Designing a nanobody against a clostridial methylated-DNA--protein-cysteine methyltransferase

The chemical problem at this site is a mixed surface of helices and loops, where aliphatic side chains lie among charged groups and amides. A binder has to cover the hydrocarbon without leaving polar groups buried and unpaired. The target is a methylated-DNA--protein-cysteine methyltransferase from Clostridia, possibly a single domain of it, and the binder is a nanobody. All structures and effects on binding here come from a prediction model's assessment of the interface, and none is measured.

Target sequence: MHQTHFYTYTTILGSITIADNGSAITHLIIGDPSTGIVASDANRIKGETPLILEAHRQLEAYLKGTRQSFDLPLAPAGTDFQQKVWNALREIPYGTTQTYTDIARAIGSPSASRAVGTACGRNPVLILTPCHRVIGTNGKLTGFAAGLDVKAALLQLEQANQHNENKGS

Starting nanobody: EVQLVESGGGLVQPGGSLRLSCAASDYTSSIIIMGWYRQAPGKGREFVAAISRSGYTLYADSVKGRFTISRDNSKNTVYLQMNSLRAEDTAVYYCAAPSYSPYVKPYWGQGTQVTVSS

Computed backbone of the complex, before any changes:
């Protein structure tokens, strides 16, 4: 078993807990760490590893609008279906959105939009796997592990920092 | 639905100070994050500062130490105290707040002009 670490930061989005497995980020969770699975796992050691520190540095640059993509190794645990969904989420460009139906189509399972929503809600690495960029077909913000306030804030941040030389908008 | 009104811009000499305010009208309870952005002529919009409803602040590196963001949650009003102003701070300053609909863009105020010139 690899030695796993976690560390919690206070950010503009509230408390954020980042965990790694020694070689890759496994969790990024927004919310009270006392209720989080990451901090309550006895097999995880509290410690700011170099990888967790780098993830936090990239996150802070993203929150300031100076970084639009992440360069971090990720190792989220999940089923094959979840991995397909999460991989498709990482292809959604910064400052844009897709629907759950769009993602279902992209993974070759066009009738699975409800299951896609469930997989998005179980995303263990928020922001780095951008499930906040997926919306309902009626335009409603639905389903986000850290709550709709945070989802709205992330979408607003990305639209506000999108430069004209990105897709011209 | 939030409406944002900025005020406090003007002409100031280098080294001077200005205080911007942004009042959110038709507000609901507290807004999770309010922030300031600016856009200089011919440039893209850039982040300046943000403040969470709990008071945690975030600043662009270019303004840290010179600008201070604060908020009055009872009025849903955010302030930007700008000290030691420089020519490169010249821009239209916009207040922003999140929208819960991706088809309705985040609400932006109309902007307030800040000009730093001798």
């Amino acid at each position: 078993m690899h030695q796993t670490h976690f560390y919690t930061y206070t950010t503009i989005l509230g408390s954020i807990t980042i965990a790694d497995n020694g070689s890759a980020i496994t969790h990024l969770i927004i919310g009270d760490p006392s209720t989080g699975i990451v901090a309550s796992d006895a097999n995880r050691i509290k410690g700011e590893t170099p990888l967790i520190l780098e993830a936090h540095r990239q996150l802070e640059a993203y929150l300031k609008g100076t970084r639009q993509s992440f360069d971090l190794p990720l190792a989220p645990a999940g089923t094959d279906f979840q991995q397909k969904v999460w991989n498709a989420l990482r292809e959604i460009p910064y400052g844009t959105t897709q629907t759950y139906t769009d993602i279902a189509r992209a993974i070759g399972s066009p009738s699975a939009s409800r299951a896609v929503g469930t997989a998005c809600g179980r995303n263990p690495v928020l922001i780095l796997t951008p499930c906040h960029r997926v919306i309902g077909t009626n335009g409603k913000l639905t389903g986000f592990a850290a709550g709709l306030d945070v989802k709205a804030a992330l979408l607003q941040l990305e639209q506000a920092n999108q430069h004209n030389e990105n897709k011209g908008s | 639905e939030v409406q944002l009104v900025e005020s406090g811009g003007g002409l100031v000499q280098p080294g001077g100070s200005l205080r911007l305010s942004c009042a959110a009208s038709d507000y609901t309870s507290s807004i999770i994050i309010m922030g300031w952005y600016r856009q200089a002529p011919g440039k893209g919009r850039e982040f300046v500062a943000a403040i969470s409803r709990s008071g945690y602040t975030l600043y662009a590196d270019s303004v840290k130490g010179r600008f201070t963001i604060s908020r009055d949650n009872s009025k849903n009003t955010v302030y930007l105290q700008m000290n030691s102003l420089r020519a490169e701070d010249t821009a239209v300053y916009y207040c922003a707040a999140p929208s819960y609909s991706p088809y309705v863009k985040p609400y932006w105020g109309q902007g307030t002009q800040v000009t730093v010139s001798s």

Numbering is sequential along each chain, without an antibody scheme. Substitutions are always in the binder, and each step is compared with the parent sequence, meaning the best design so far.

Step 1, Ile33→Tyr with Thr57→Ile, is predicted to be harmless but no real help, so the parent stays. In CDR1, Ile33 rests on the target's loop residue Ile12, and the larger tyrosine also reaches Leu13. Position 57 in CDR2 goes from grazing Ile12 to having no steady partner. Elsewhere, hydrogen bonds to the target's Glu60 and Asn161 appear while those to Thr10 and Asp149 vanish, so gains and losses may cancel.

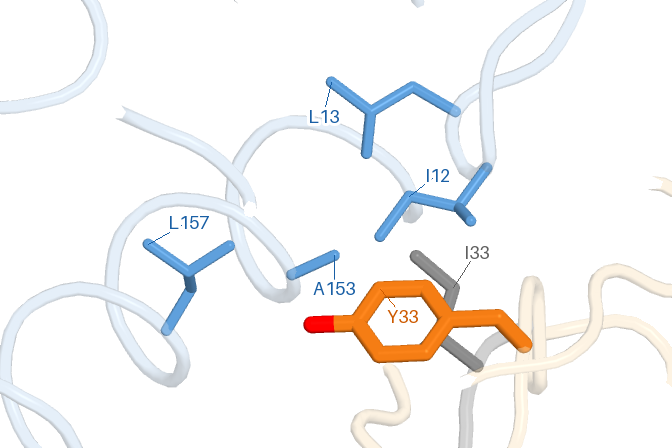
Ile33→Tyr near target Ile12 and Leu13, with the old side chain gray, the new one orange and target residues blue. In every panel, a dashed line is a polar contact in that particular model; the description keeps to bonds found in a majority of the models.

Step 2 combines Ile33→Leu and Tyr100→Phe, and is computed to be unfavorable. Leu33 still covers the target's Ile12. In CDR3, Tyr100 hydrogen-bonds to the target's Asp149 and lies against Ala152, whereas phenylalanine, lacking the hydroxyl, only packs against Leu148 and Asp149. The lost bond may contribute, but neither substitution is tested alone.

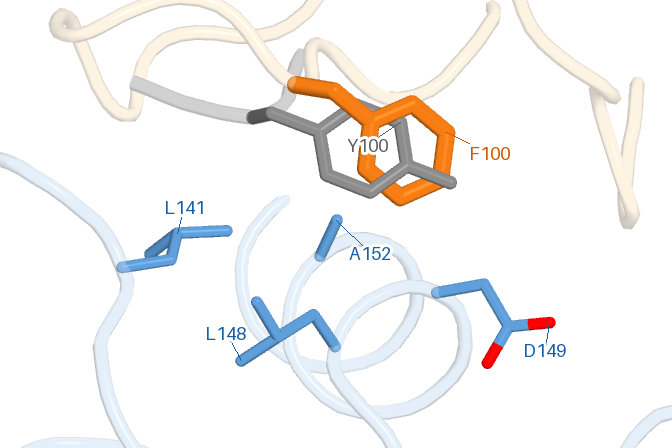
Tyr100→Phe beside target Leu148, Asp149 and Ala152.

In step 3, Pro102→Ile and Tyr103→Asn leave predicted binding about unchanged, and are not kept. Pro102 sits against the target's Gly139, while isoleucine only brushes Asn138 and Gly139. Tyr103 skims those same residues, and asparagine finds no lasting contact. This stretch of CDR3 seems to contribute little in the starting design.

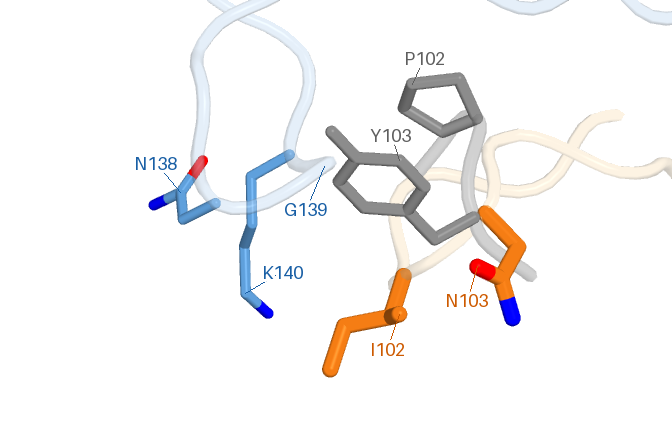
Pro102→Ile and Tyr103→Asn near target Asn138, Gly139 and Lys140, with the old binder laid onto the new pose.

Step 4, Tyr56→Gly with Leu58→Phe, is predicted to destabilize the complex severely. In the parent's CDR2, Tyr56 covers the target's Thr10, Thr11 and Ile12 and hydrogen-bonds to the Thr10 backbone, while Leu58 spans Ile12 and the helical Leu63 and Lys64. Glycine removes a whole side chain and loosens the backbone, and phenylalanine adds bulk. The variant cannot be placed reliably, so its contacts are unknown.

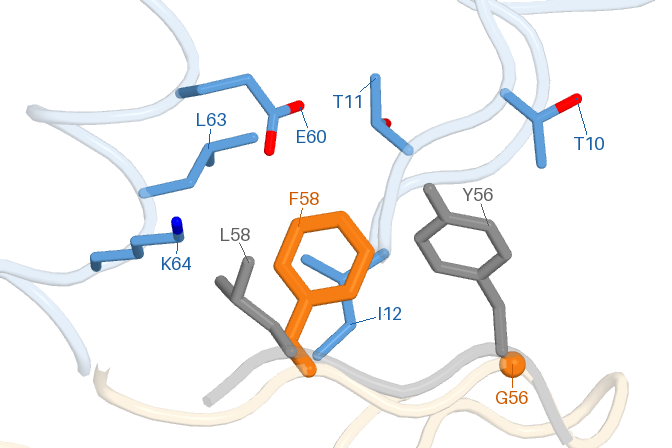
Leu58→Phe and Tyr56→Gly with target Thr10, Thr11, Ile12, Leu63 and Lys64.

Ile33→Lys, Thr57→Ile and Leu58→Tyr make up step 5, which is far inferior by the score. No trustworthy pose emerges. Ile57 was tolerated in step 1, so suspicion falls on the charge and the polar ring, which replace two aliphatic side chains touching the target's Ile12.

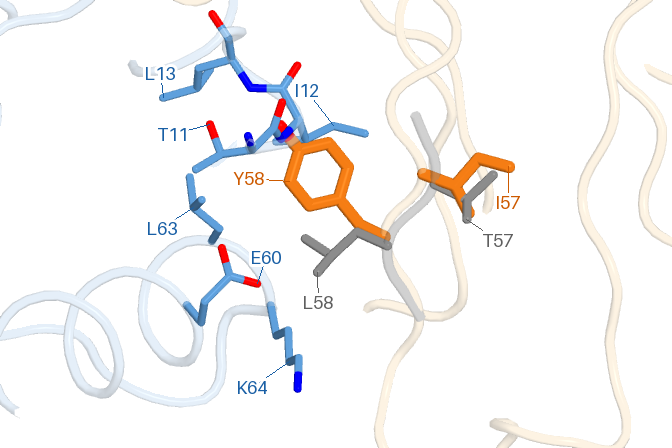
Leu58→Tyr and Thr57→Ile near target Ile12, Leu63 and Lys64, with the variant laid onto the parent's pose.

Step 6 pairs Leu58→Phe with Tyr100→Thr and is predicted to diminish binding. Phe58 keeps leucine's partners and adds the target's Glu60, so a ring can fit here, which suggests that Gly56 mattered in step 4. The short Thr100 loses Asp149 and Ala152, while the binder's Pro102 gains a backbone hydrogen bond with the target's Leu141. Either substitution could account for the decline.

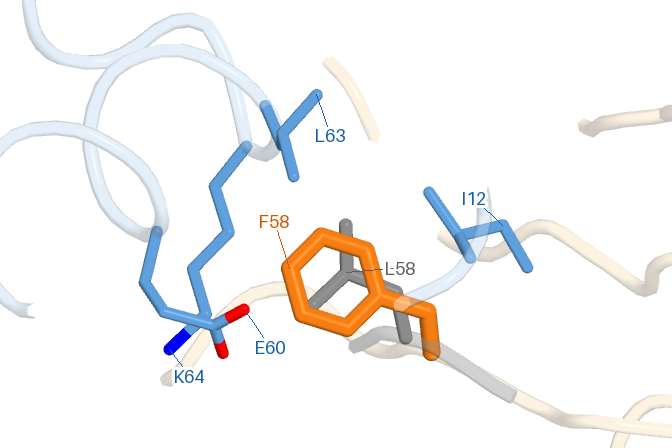
Leu58→Phe among target Ile12, Glu60, Leu63 and Lys64.

Step 7, Arg53→Asn with Tyr56→Asp, is predicted to be harmful. Arg53 in CDR2 only grazes the target's Asp149, and asparagine loses even that, along with any charge attraction. Asp56 makes just glancing contact with the Thr10 to Gly14 stretch. Its carboxylate also cannot donate a hydrogen bond to a backbone carbonyl, which may make it a poor match.

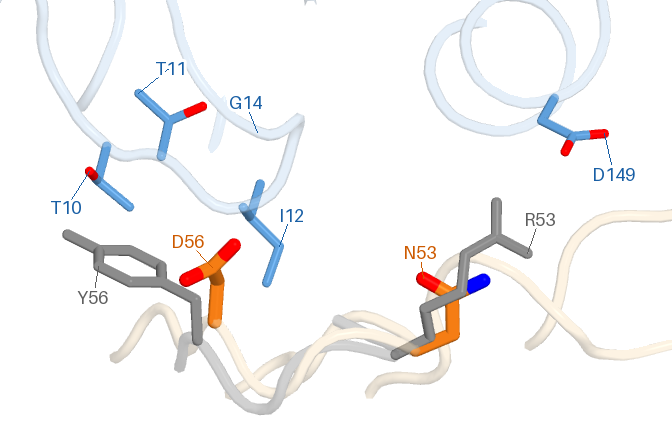
Tyr56→Asp and Arg53→Asn with target Thr10, Thr11, Ile12, Gly14 and Asp149.

For step 8, Leu58→Thr, Ala97→Lys and Ser99→Arg are computed to be highly unfavorable, leaving the pose uncertain. Threonine is shorter and more polar than the leucine that reaches the target's Ile12 and Leu63. In CDR3, Ala97 lies just by the target's Gln156, and Ser99 by Leu141 and Ala152. Long cations may be hard to accommodate there, though the effects cannot be separated.

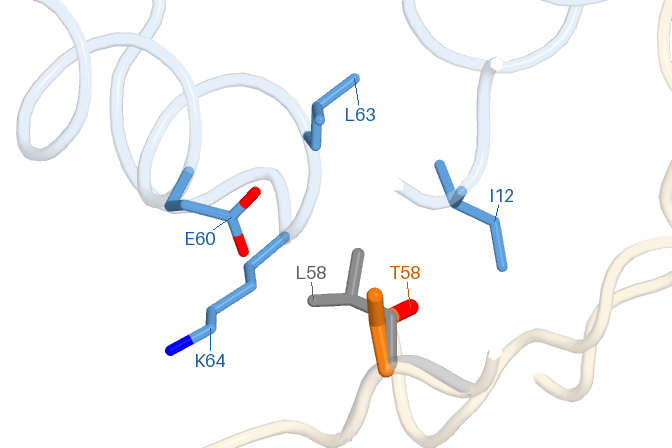
Leu58→Thr near target Ile12, Leu63 and Lys64, with the variant laid onto the parent's pose.

Step 9 makes Ala50→Ile, Ile51→Val and Tyr56→Phe in CDR2, and is predicted to diminish binding sharply. Ile50 touches the target's Ile12 as alanine does, Val51 loses a marginal contact with it, and Phe56 keeps the ring's packing without the hydrogen bond to Thr10. These modest differences do not explain so large a drop, although crowding at position 50 is possible.

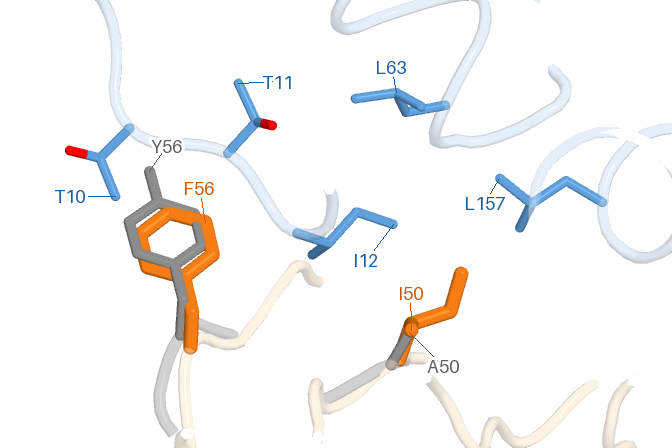
Tyr56→Phe and Ala50→Ile with target Thr10, Thr11, Ile12 and Leu63.

Step 10, Pro98→Ile with Val104→Leu, is predicted to stabilize the complex, and becomes the parent sequence. Pro98 touches the target's Ala152 and Gln156, while isoleucine lies along that helix on Ala153, Gln156 and Leu157. Val104 has no steady partner, but the longer leucine reaches Leu141 and Ala152. The binder also gains hydrogen bonds from the Ser99 backbone to Gln156 and from Tyr37 to Asn161, while Tyr56 and Tyr100 lose theirs. Better hydrophobic coverage by the pair plausibly outweighs those losses.

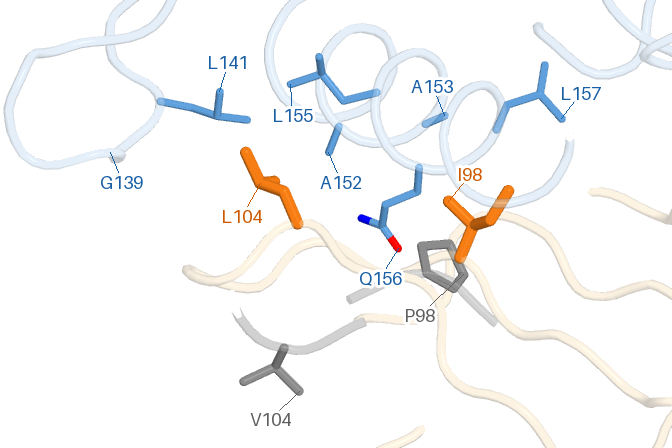
Val104→Leu and Pro98→Ile with target Leu141, Ala152, Ala153, Gln156 and Leu157, with the old binder laid onto the new pose.

Step 11 introduces Ile51→Val, Ser52→Ile and Leu58→Val, and is predicted to be very harmful. The model finds no dependable placement. Ile51 and Ser52 sit at the edge of the target's Ile12, so a branched residue at 52 might crowd it, while Val58 may fall short of Leu63 and Lys64.

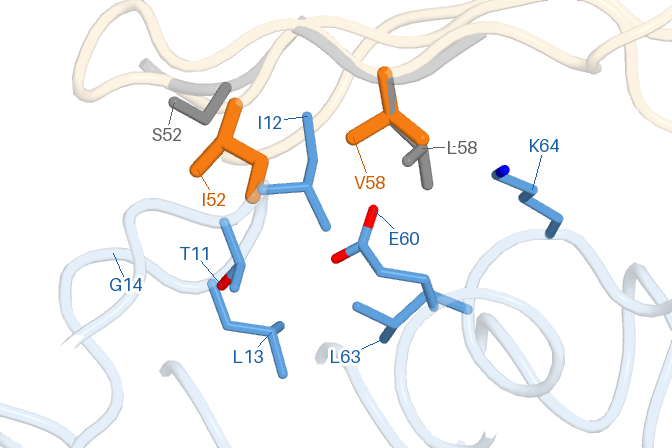
Leu58→Val and Ser52→Ile near target Ile12, Leu63 and Lys64, with the variant laid onto the parent's pose.

Ser52→Arg and Pro106→Leu, in step 12, are greatly inferior by the score, again without a reliable pose. Arginine puts a large cation beside the target's nonpolar Ile12. Pro106 in CDR3 rests on the target's Gln156 and Ala160, and leucine gives up the ring that may hold the loop in shape.

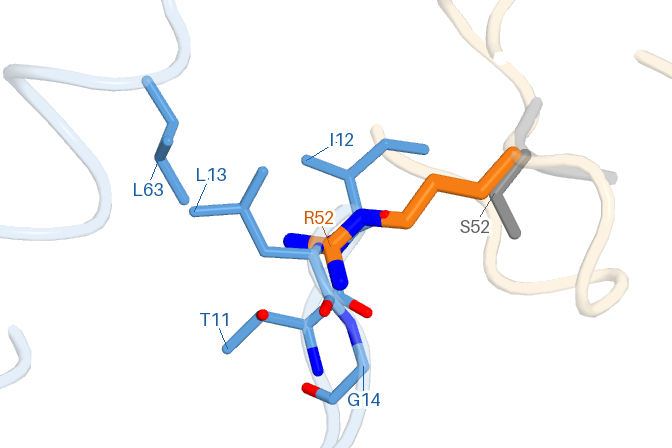
Ser52→Arg near target Thr11, Ile12 and Leu13, with the variant laid onto the parent's pose.

Step 13, Ser52→Thr with Pro106→Asp, is predicted to destabilize the complex markedly, and its geometry is unresolved. Threonine adds only a methyl near the target's Ile12, whereas aspartate brings a charge to the Gln156 and Ala160 surface. Since both positions again change together, either could be the sensitive one.

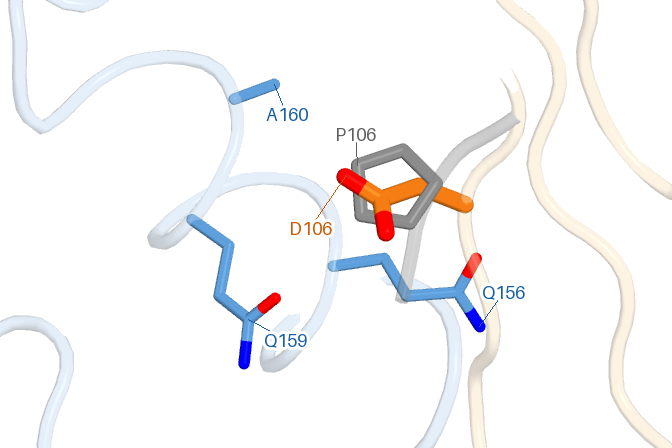
Pro106→Asp near target Gln156, Gln159 and Ala160, with the variant laid onto the parent's pose.

Step 14 brings Tyr56→Asn, Tyr100→Thr and Pro102→Arg, and is predicted to boost binding, making it the new parent. Tyr56 by now packs only on the target's Thr10, while Asn56 contacts Thr11 and hydrogen-bonds to its backbone. Unlike aspartate, the neutral amide can act as a donor. Position 100 trades the target's Leu148 for Asp149. Pro102 has no steady contact in the parent, but Arg102 bonds through its backbone to Gln156, and the binder's Tyr103 settles on Leu141. The gain belongs to the trio, and Thr100 also appeared in the unfavorable step 6, so its value may depend on context.

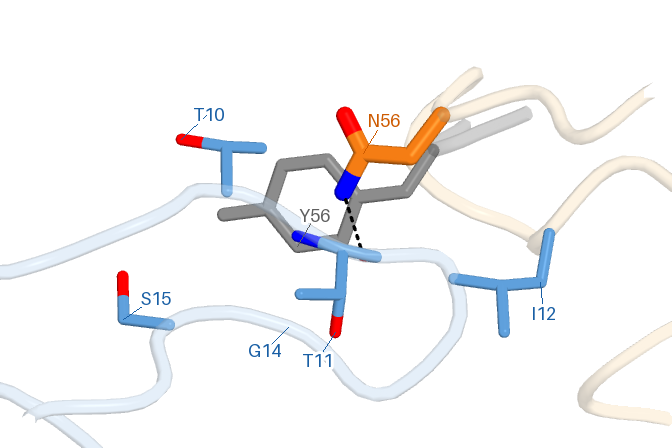
Tyr56→Asn beside target Thr10, Thr11 and Ile12.

Step 15, Ile33→Val, Ser52→Asn and Leu58→Glu, is computed to be strongly unfavorable and yields no credible pose. All three parent residues touch the target's Ile12. Valine shortens one contact, asparagine adds polar bulk, and glutamate places a charge on a largely nonpolar patch, probably at a cost that nearby Lys64 cannot repay.

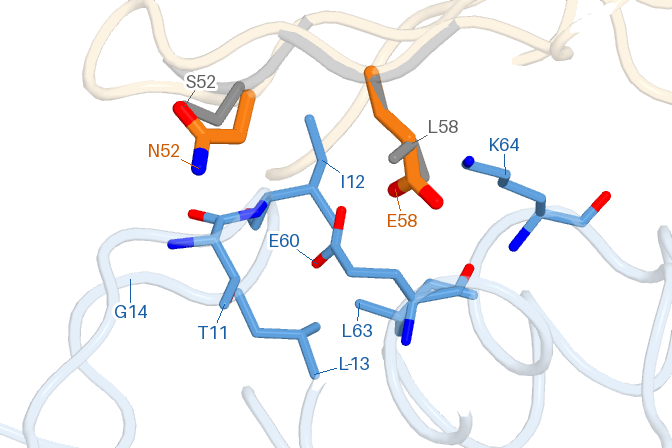
Leu58→Glu and Ser52→Asn near target Ile12, Leu63 and Lys64, with the variant laid onto the parent's pose.

The best design is that of step 14, carrying Tyr56→Asn, Pro98→Ile, Tyr100→Thr, Pro102→Arg and Val104→Leu. It is far superior to the start by the score, and its interface is modelled with confidence.

Final nanobody: EVQLVESGGGLVQPGGSLRLSCAASDYTSSIIIMGWYRQAPGKGREFVAAISRSGNTLYADSVKGRFTISRDNSKNTVYLQMNSLRAEDTAVYYCAAISTSRYLKPYWGQGTQVTVSS

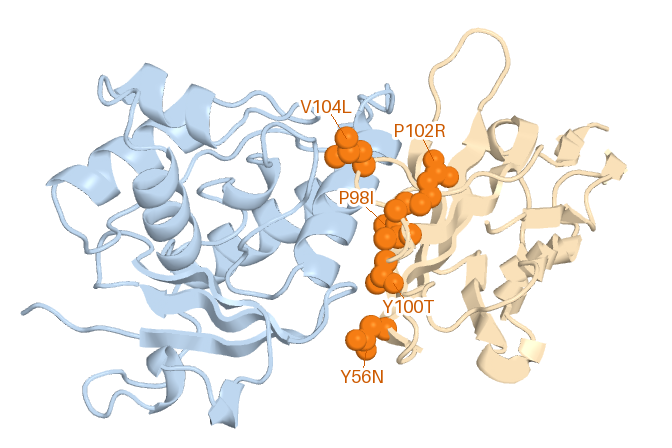
The final complex, with the target pale blue, the binder pale orange and the side chains that differ from the start as orange spheres.

The predictions favor a binder that covers two patches. Around the target's Ile12, Leu63 and Lys64, they favor aliphatic Ile33 and Leu58, small Ala50 and Ser52, and a neutral hydrogen-bonding residue at 56, with framework Phe47 packing on Lys64 and Asp61 forming a salt bridge to it. Along the target's Asp149 to Asn161 stretch, they favor hydrophobic Ile98 and Leu104, the latter ending up on Leu155, together with Pro106 and backbone hydrogen bonds from positions 99 and 102 to Gln156. Framework Tyr37 and Trp108 cover the target's Ala160, and Tyr37 also bonds to Asn161.

The changes to avoid, all inferred from combined substitutions, are charge or added bulk at 50 and 52 beside Ile12, charge at 33, glycine or aspartate at 56, long cations at 97 and 99, and replacing Leu58 or Pro106.